User: The target is the pentacotripeptide-repeat region of a PRORP domain-containing protein from Asparagus officinalis.

Target sequence: MVAVLKELQNQGEGTLAFQVFEEVRKEHWYKPQLSVYVDMITVLANNGLKEKVEQICSYLKKECLEPDTEGFNMLLRTLLNFGFNNTAMDCFRLMKLWESEPDESTFRILINGLESNGELDLLLSVKDEAEKYFDGNLEFLEEGEQLILNEV

Starting binder: NSPSERARARREYRELLRGIDRLATRLGKKIAAQYARESGGRGPSEAEMKRMVTRVLRSFNKEPLEALEEAMQ

The predicted pose of the binder on its target:
Amino acid sequence: MVAVLKELQNQGEGTLAFQVFEEVRKEHWYKPQLSVYVDMITVLANNGLKEKVEQICSYLKKECLEPDTEGFNMLLRTLLNFGFNNTAMDCFRLMKLWESEPDESTFRILINGLESNGELDLLLSVKDEAEKYFDGNLEFLEEGEQLILNEV
Amino acid sequence: NSPSERARARREYRELLRGIDRLATRLGKKIAAQYARESGGRGPSEAEMKRMVTRVLRSFNKEPLEALEEAMQ
Repeated sequence: MVAVLKELQNQGEGTLAFQVFEEVRKEHWYKPQLSVYVDMITVLANNGLKEKVEQICSYLKKECLEPDTEGFNMLLRTLLNFGFNNTAMDCFRLMKLWESEPDESTFRILINGLESNGELDLLLSVKDEAEKYFDGNLEFLEEGEQLILNEV
Repeated sequence: NSPSERARARREYRELLRGIDRLATRLGKKIAAQYARESGGRGPSEAEMKRMVTRVLRSFNKEPLEALEEAMQ
């Protein structure tokens, strides 16, 4: 048996991680980076603690971290993988507010995730925004479609 | 890295580890006491809880710990 933190964890250890995060935020010497938020969301979601995932994201809205497009892309991917679609859209708005400029990867993550989750209204909204952002040049989204078109 | 850069990294590494240890000690005591009250005296000891909290805090600090470890070489 491989004893990894995740395999030993049940609802109890996800709760412990959340308690520790709550206390760490009170420390003047420590400000959690975006990667810590992603790690917390992953642990909480894997333990079925949906309410706490949304609580973590609410804390993020109150923070003022440095711009980090890659960190937000990872956050968006994680939220969409676990089906937190509206929360992912809130974080997309937040990344723009923090001047973490969305890039091609951002839109690929959103479009692929929303499509996979069946969120058609949100998908259309994001596609429309991507068109405006790249002046209609959406070739980067078609790279995956190119592989599909090569099927016999 | 230069000798002065390695020395600075060692000081920062020790300071971060001391901060983690102090916080894990304080939280370990607090959380273990809370579990004991809620479970009628059953639950992890302070030492067991400190070990668990330390693992969580090191996970929260994975990136800076790895960067400092690399810089010390």

Reply: All structures and binding effects here are model predictions, and experiments might show something different.

User: What's the binding outcome of mutating the binder's Leu27 to Lys, Phe60 to Leu and Asn61 to Ile? On the target, Leu27 touches Val20 and Glu23, Asn61 meets Tyr30, and Phe60 nestles among Val20, Phe21, Val24, Val36 and Met40.

Reply: A predicted reduction, with no reliable pose. Lysine's charge may suit Val20 poorly, but the mutations' effects can't be separated. The starting design remains the template.

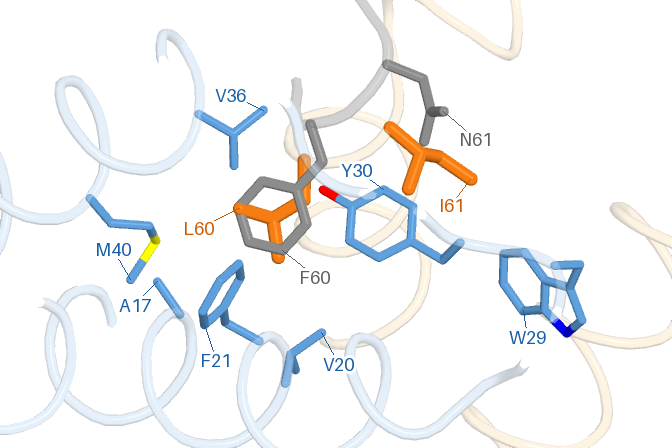
Phe60 to Leu and Asn61 to Ile near the target's Phe21, Tyr30 and Met40, with old side chains gray, new ones orange and target residues blue. Dashes in these pictures mark polar contacts in a single prediction; the text counts only contacts that most of the models share.

User: With Leu27 to Phe, Leu57 to Val and Phe60 to Trp, would the binder lose grip? Leu57, like the other two, contacts the target's Val20.

Reply: Yes, its modelled grip loosens, and its placement is uncertain. All three stay hydrophobic, so shape may matter.

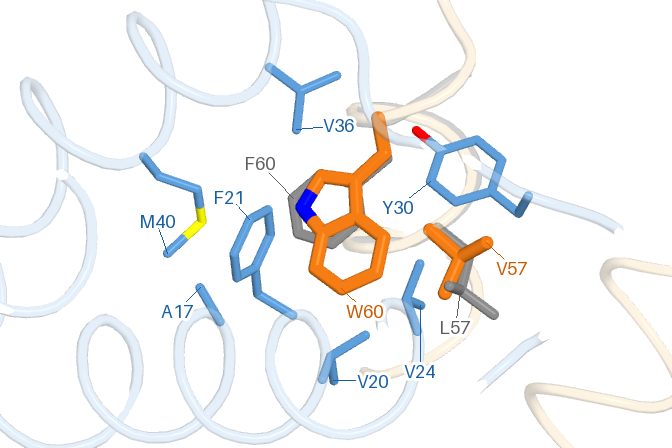
Phe60 to Trp and Leu57 to Val, overlaid on the template's pose near target Val20 and Phe21.

User: True or false: Leu27 to Val, Arg55 to Tyr and Val56 to Pro would outperform the template. Arg55 pairs with target Glu13, while Val56 touches target Ala17 and Val20.

Reply: False, it is expected to underperform. No convincing complex emerges, perhaps because proline disrupts the second helix.

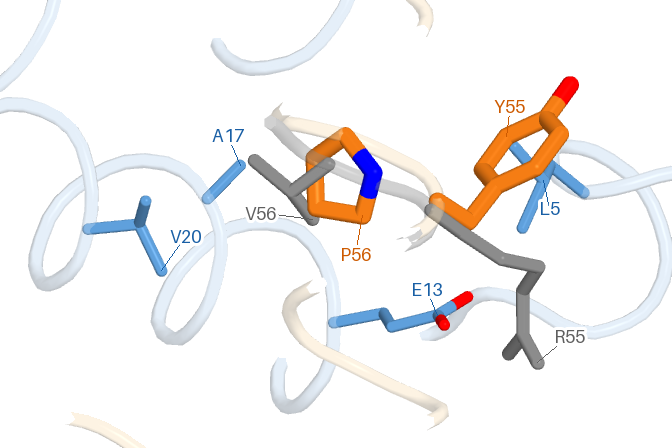
Val56 to Pro and Arg55 to Tyr, overlaid on the template's pose near target Glu13, Ala17 and Val20.

User: Are Gly19 to Asn, Leu23 to Gln and Tyr35 to Val an upgrade or a downgrade? Respectively, they graze Trp29, lean on Glu27 and brush Gln19 of the target.

Reply: A computed downgrade, without a dependable pose. Making Leu23 polar could weaken the first helix's hydrophobic face.

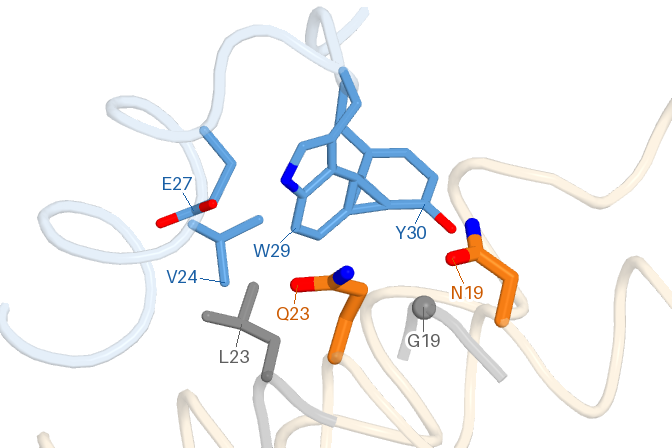
Leu23 to Gln and Gly19 to Asn beside target Glu27 and Trp29.

User: Should Ile20 to Met, Met52 to Arg and Phe60 to Leu be avoided? Ile20 has no steady partner, Met52 touches target Leu16, and Phe60 occupies the hydrophobic patch around target Phe21.

Reply: No, they greatly boost predicted binding, and this becomes the template. Met20 and Leu23 now reach the target's Trp29, Leu57 gains Val24, Arg52 keeps Leu16, and Leu60 touches Phe21 and Met40. Flexible methionine against the tryptophan ring may help, though no mutation earns sole credit. Leu60 also appeared in round one, so its companions evidently matter.

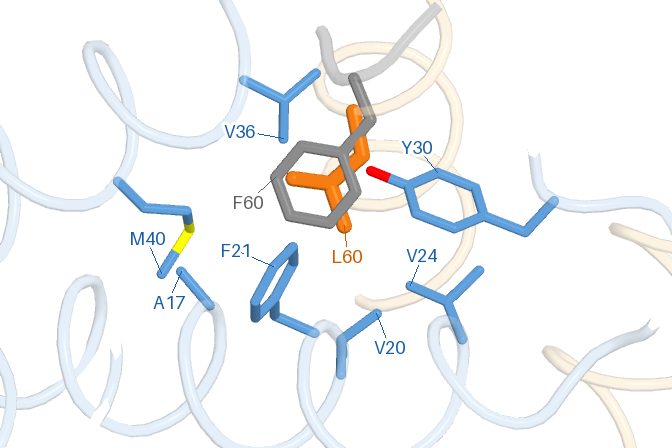
Phe60 to Leu among target Val20, Phe21, Val36 and Met40.

User: Do Met20 to Trp and Val56 to Leu strengthen binding? Met20 rests against target Trp29, and Val56 against target Leu16, Ala17 and Val20.

Reply: No, predicted binding gets much weaker, with no trustworthy arrangement. Both side chains grow, possibly crowding a close fit.

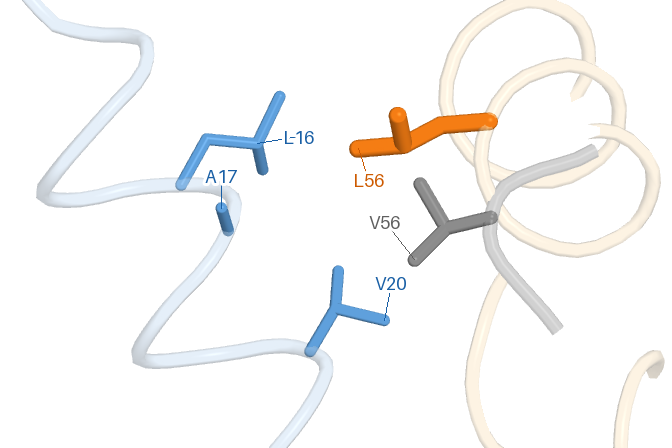
Val56 to Leu beside target Leu16, Ala17 and Val20.

User: What comes of Leu27 to Arg and Val53 to Ile? Both touch target Val20, and Leu27 also meets Glu23.

Reply: A large predicted reduction. Arg27 keeps the target's Glu23 but loses Val20, which Ile53 retains. Leu60 gains Val36, while Val56 loses Ala17. Covering Val20 probably matters more than placing a positive charge near Glu23.

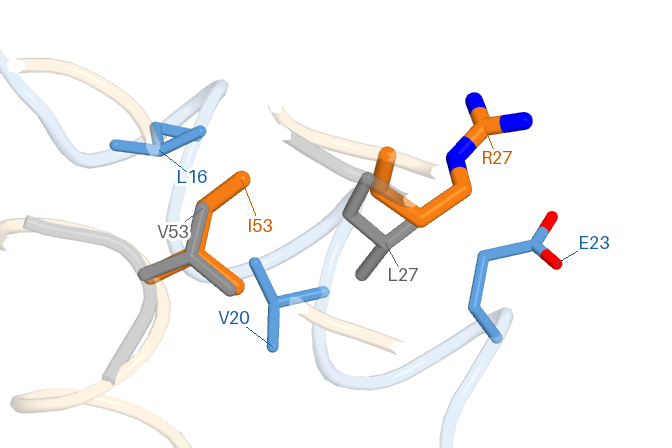
Leu27 to Arg and Val53 to Ile near target Val20 and Glu23.

User: Would Leu60 to Val and Glu63 to Gly loosen the grip? Leu60 contacts target Phe21 and Met40, and Glu63 hydrogen-bonds to target Ser35.

Reply: Yes, sharply in the prediction, leaving the pose unresolved. Valine may be too short, and glycine has no side chain for that hydrogen bond.

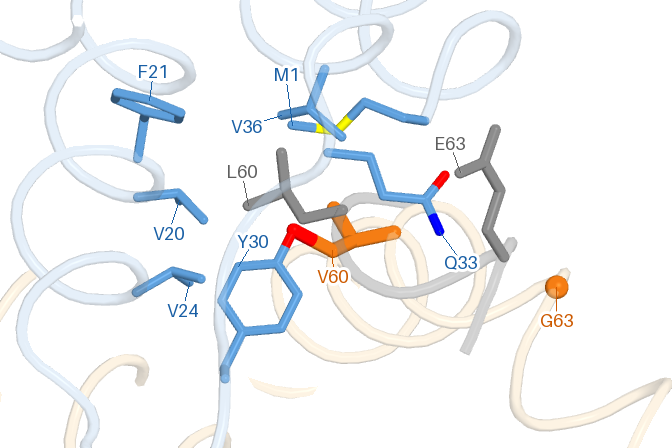
Leu60 to Val and Glu63 to Gly near target Phe21, Gln33 and Val36.

User: True or false: Arg52 to Val, Leu60 to Val and Asn61 to Phe would beat the template. They currently touch the target's Leu16, Phe21 with Met40, and Tyr30, respectively.

Reply: False, the variant is predicted to fall far behind, with no clear docking position. The shortened residue 60 is again a suspect.

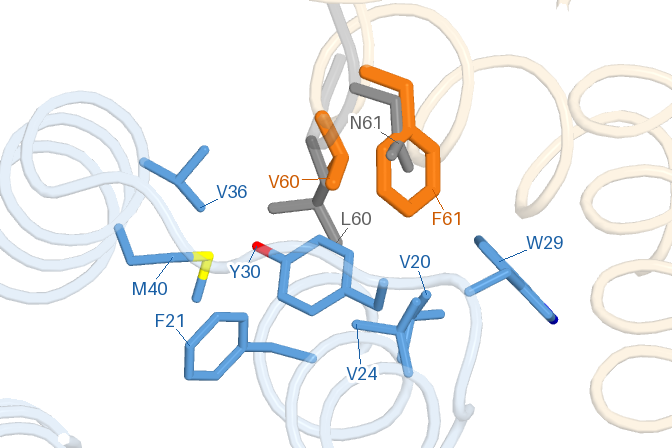
Leu60 to Val and Asn61 to Phe, overlaid on the template's pose near target Phe21 and Tyr30.

User: Upgrade or downgrade: Leu23 to Met with Leu60 to Asp? Leu23 contacts target Glu23, Val24, Glu27 and Trp29, while Leu60 sits against Phe21 and Met40.

Reply: A steep modelled downgrade, lacking a credible pose. Burying aspartate's charge among hydrophobic residues is likely costly.

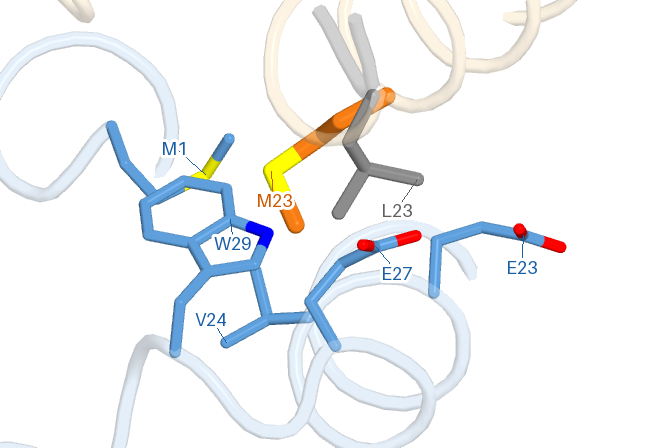
Leu23 to Met beside target Val24, Glu27 and Trp29.

User: Should I avoid Gln34 to Leu, Leu60 to Ala and Asn61 to Asp? Gln34 hydrogen-bonds to target Gln19, Leu60 covers Phe21 and Met40, and Asn61 touches Tyr30.

Reply: Yes, predicted binding drops heavily, and the placement is unreliable. Leucine can't make glutamine's hydrogen bond, and alanine probably leaves a hollow.

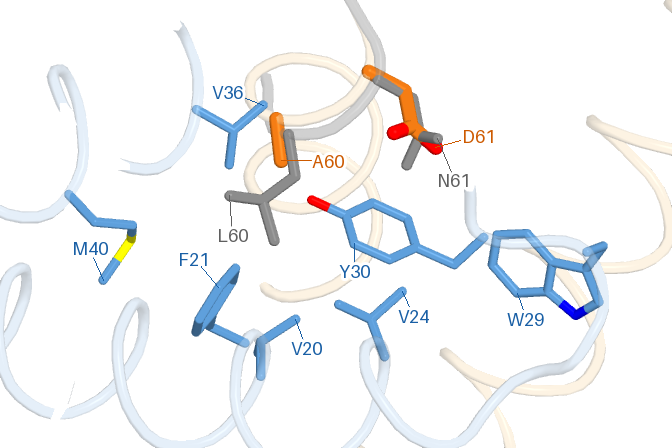
Leu60 to Ala and Asn61 to Asp, overlaid on the template's pose near target Phe21, Tyr30 and Met40.

User: Do Arg22 to Glu and Tyr35 to Arg strengthen binding? Neither residue has a steady target contact.

Reply: Yes, they strengthen predicted binding, making this the new template. Glu22 still has no partner, Arg35 only skims the target's Gly12, Leu16 and Gln19, and Leu60 gains Val20. These small changes don't clearly explain the gain.

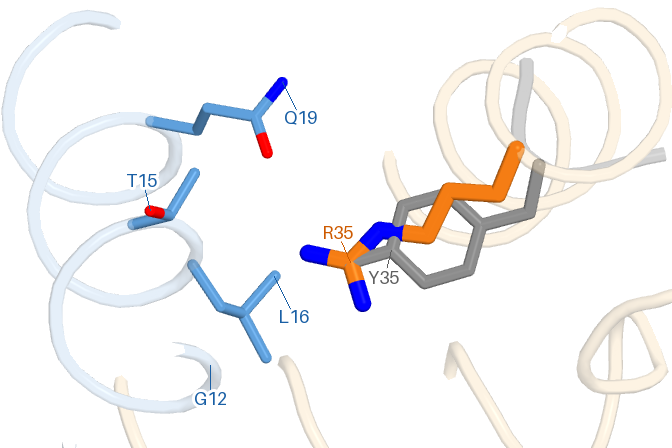
Tyr35 to Arg near target Gly12, Leu16 and Gln19.

User: What's the outcome of Arg52 to Trp, Leu60 to Asn and Pro64 to Ser? Arg52 grazes target Glu13 and Leu16. Leu60 contacts target Val20, Phe21 and Met40, and its backbone hydrogen-bonds to Gln33, which Pro64 also touches.

Reply: A major computed reduction, with no settled pose. Asparagine is near leucine's size but polar, which likely suits this patch poorly.

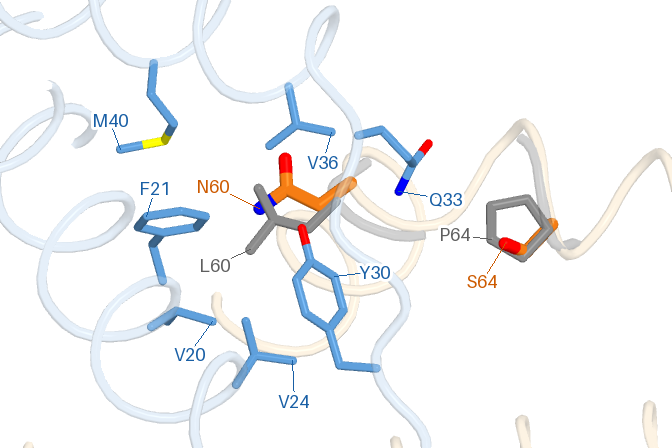
Leu60 to Asn and Pro64 to Ser, overlaid on the template's pose near target Phe21, Gln33 and Met40.

User: Would Arg6 to Lys and Gly19 to Asn cost any grip? Arg6 makes no lasting contact, and Gly19 just brushes target Trp29.

Reply: No, the expected grip stays about the same, and the template is kept. Asn19 rests on the target's Trp29, Lys30 forms a salt bridge with Glu23, and Leu60's backbone bonds to Tyr30. Extra contacts needn't mean tighter predicted binding.

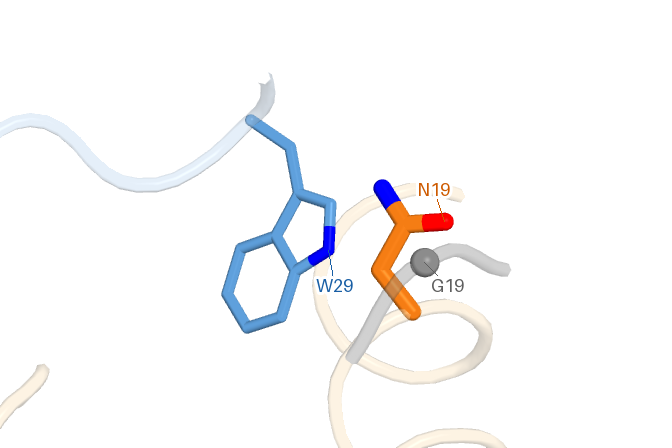
Gly19 to Asn beside target Trp29.

User: True or false: Arg55 to Ala with Leu57 to Lys would outperform the template. Arg55 now lacks a steady partner, while Leu57 touches target Val20 and Val24.

Reply: False, it is predicted to do far worse, without a believable pose. Putting lysine's charge against those valines is the likelier cause.

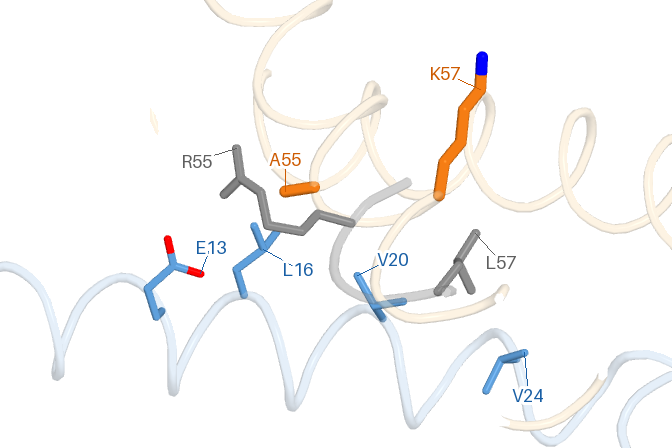
Leu57 to Lys and Arg55 to Ala, overlaid on the template's pose near target Glu13, Val20 and Val24.

User: Is Met20 to Asp with Leu60 to Val an upgrade or a downgrade? Met20 contacts target Trp29, and Leu60 contacts target Val20, Phe21 and Met40.

Reply: A large predicted downgrade. Asp20 and Asn61 hydrogen-bond to the target's Tyr30, Val60 touches it instead of the hydrophobic patch, and Lys30 pairs with Glu23. Meanwhile, Leu23 loses Val24 and Trp29, and Val56 loses Ala17. The polar gains apparently can't replace the lost hydrophobic contact.

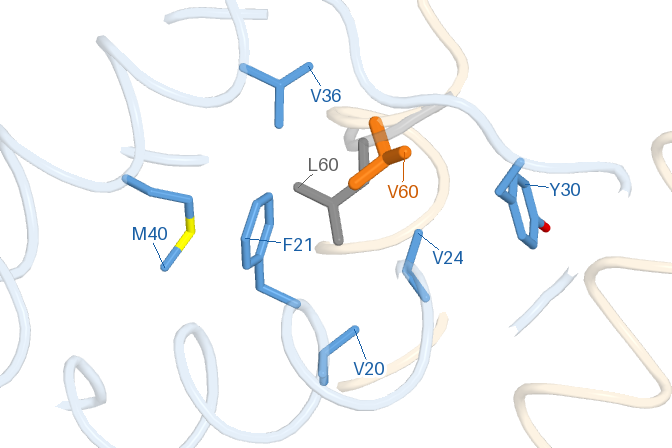
Leu60 to Val near target Phe21, Tyr30 and Met40.

User: Which design is best overall, and what does this target want?

Reply: The round twelve template, predicted to bind far better than the start, with a confidently modelled interface. It carries Ile20 to Met, Arg22 to Glu, Tyr35 to Arg, Met52 to Arg and Phe60 to Leu.

Final binder: NSPSERARARREYRELLRGMDELATRLGKKIAAQRARESGGRGPSEAEMKRRVTRVLRSLNKEPLEALEEAMQ

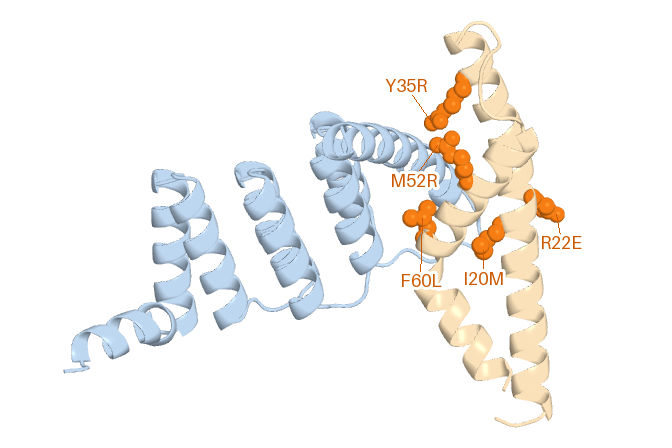
The whole final complex, target pale blue and binder pale orange, with side chains that differ from the start as orange spheres.

The predictions favor two helices presenting a closely fitted hydrophobic face. The binder's Leu27, Val53, Val56 and Leu57 surround the target's Val20, while Leu60 reaches the target's Phe21 and Met40. The binder's Leu16, Met20 and Leu23 meet the target's Trp29, and its Ile31 and Met49 cover the target's Leu16. Around these, the binder's Arg26, Gln34 and Glu63 supply polar links to the target's Glu27, Gln19 and Ser35.

The predictions disfavor charge at binder positions 20, 27, 57 and 60, shorter or polar replacements for Leu60, tryptophan at 20 or 60, and proline or leucine at 56. Since every round combined mutations, these preferences are inferences, best supported at positions 27 and 60.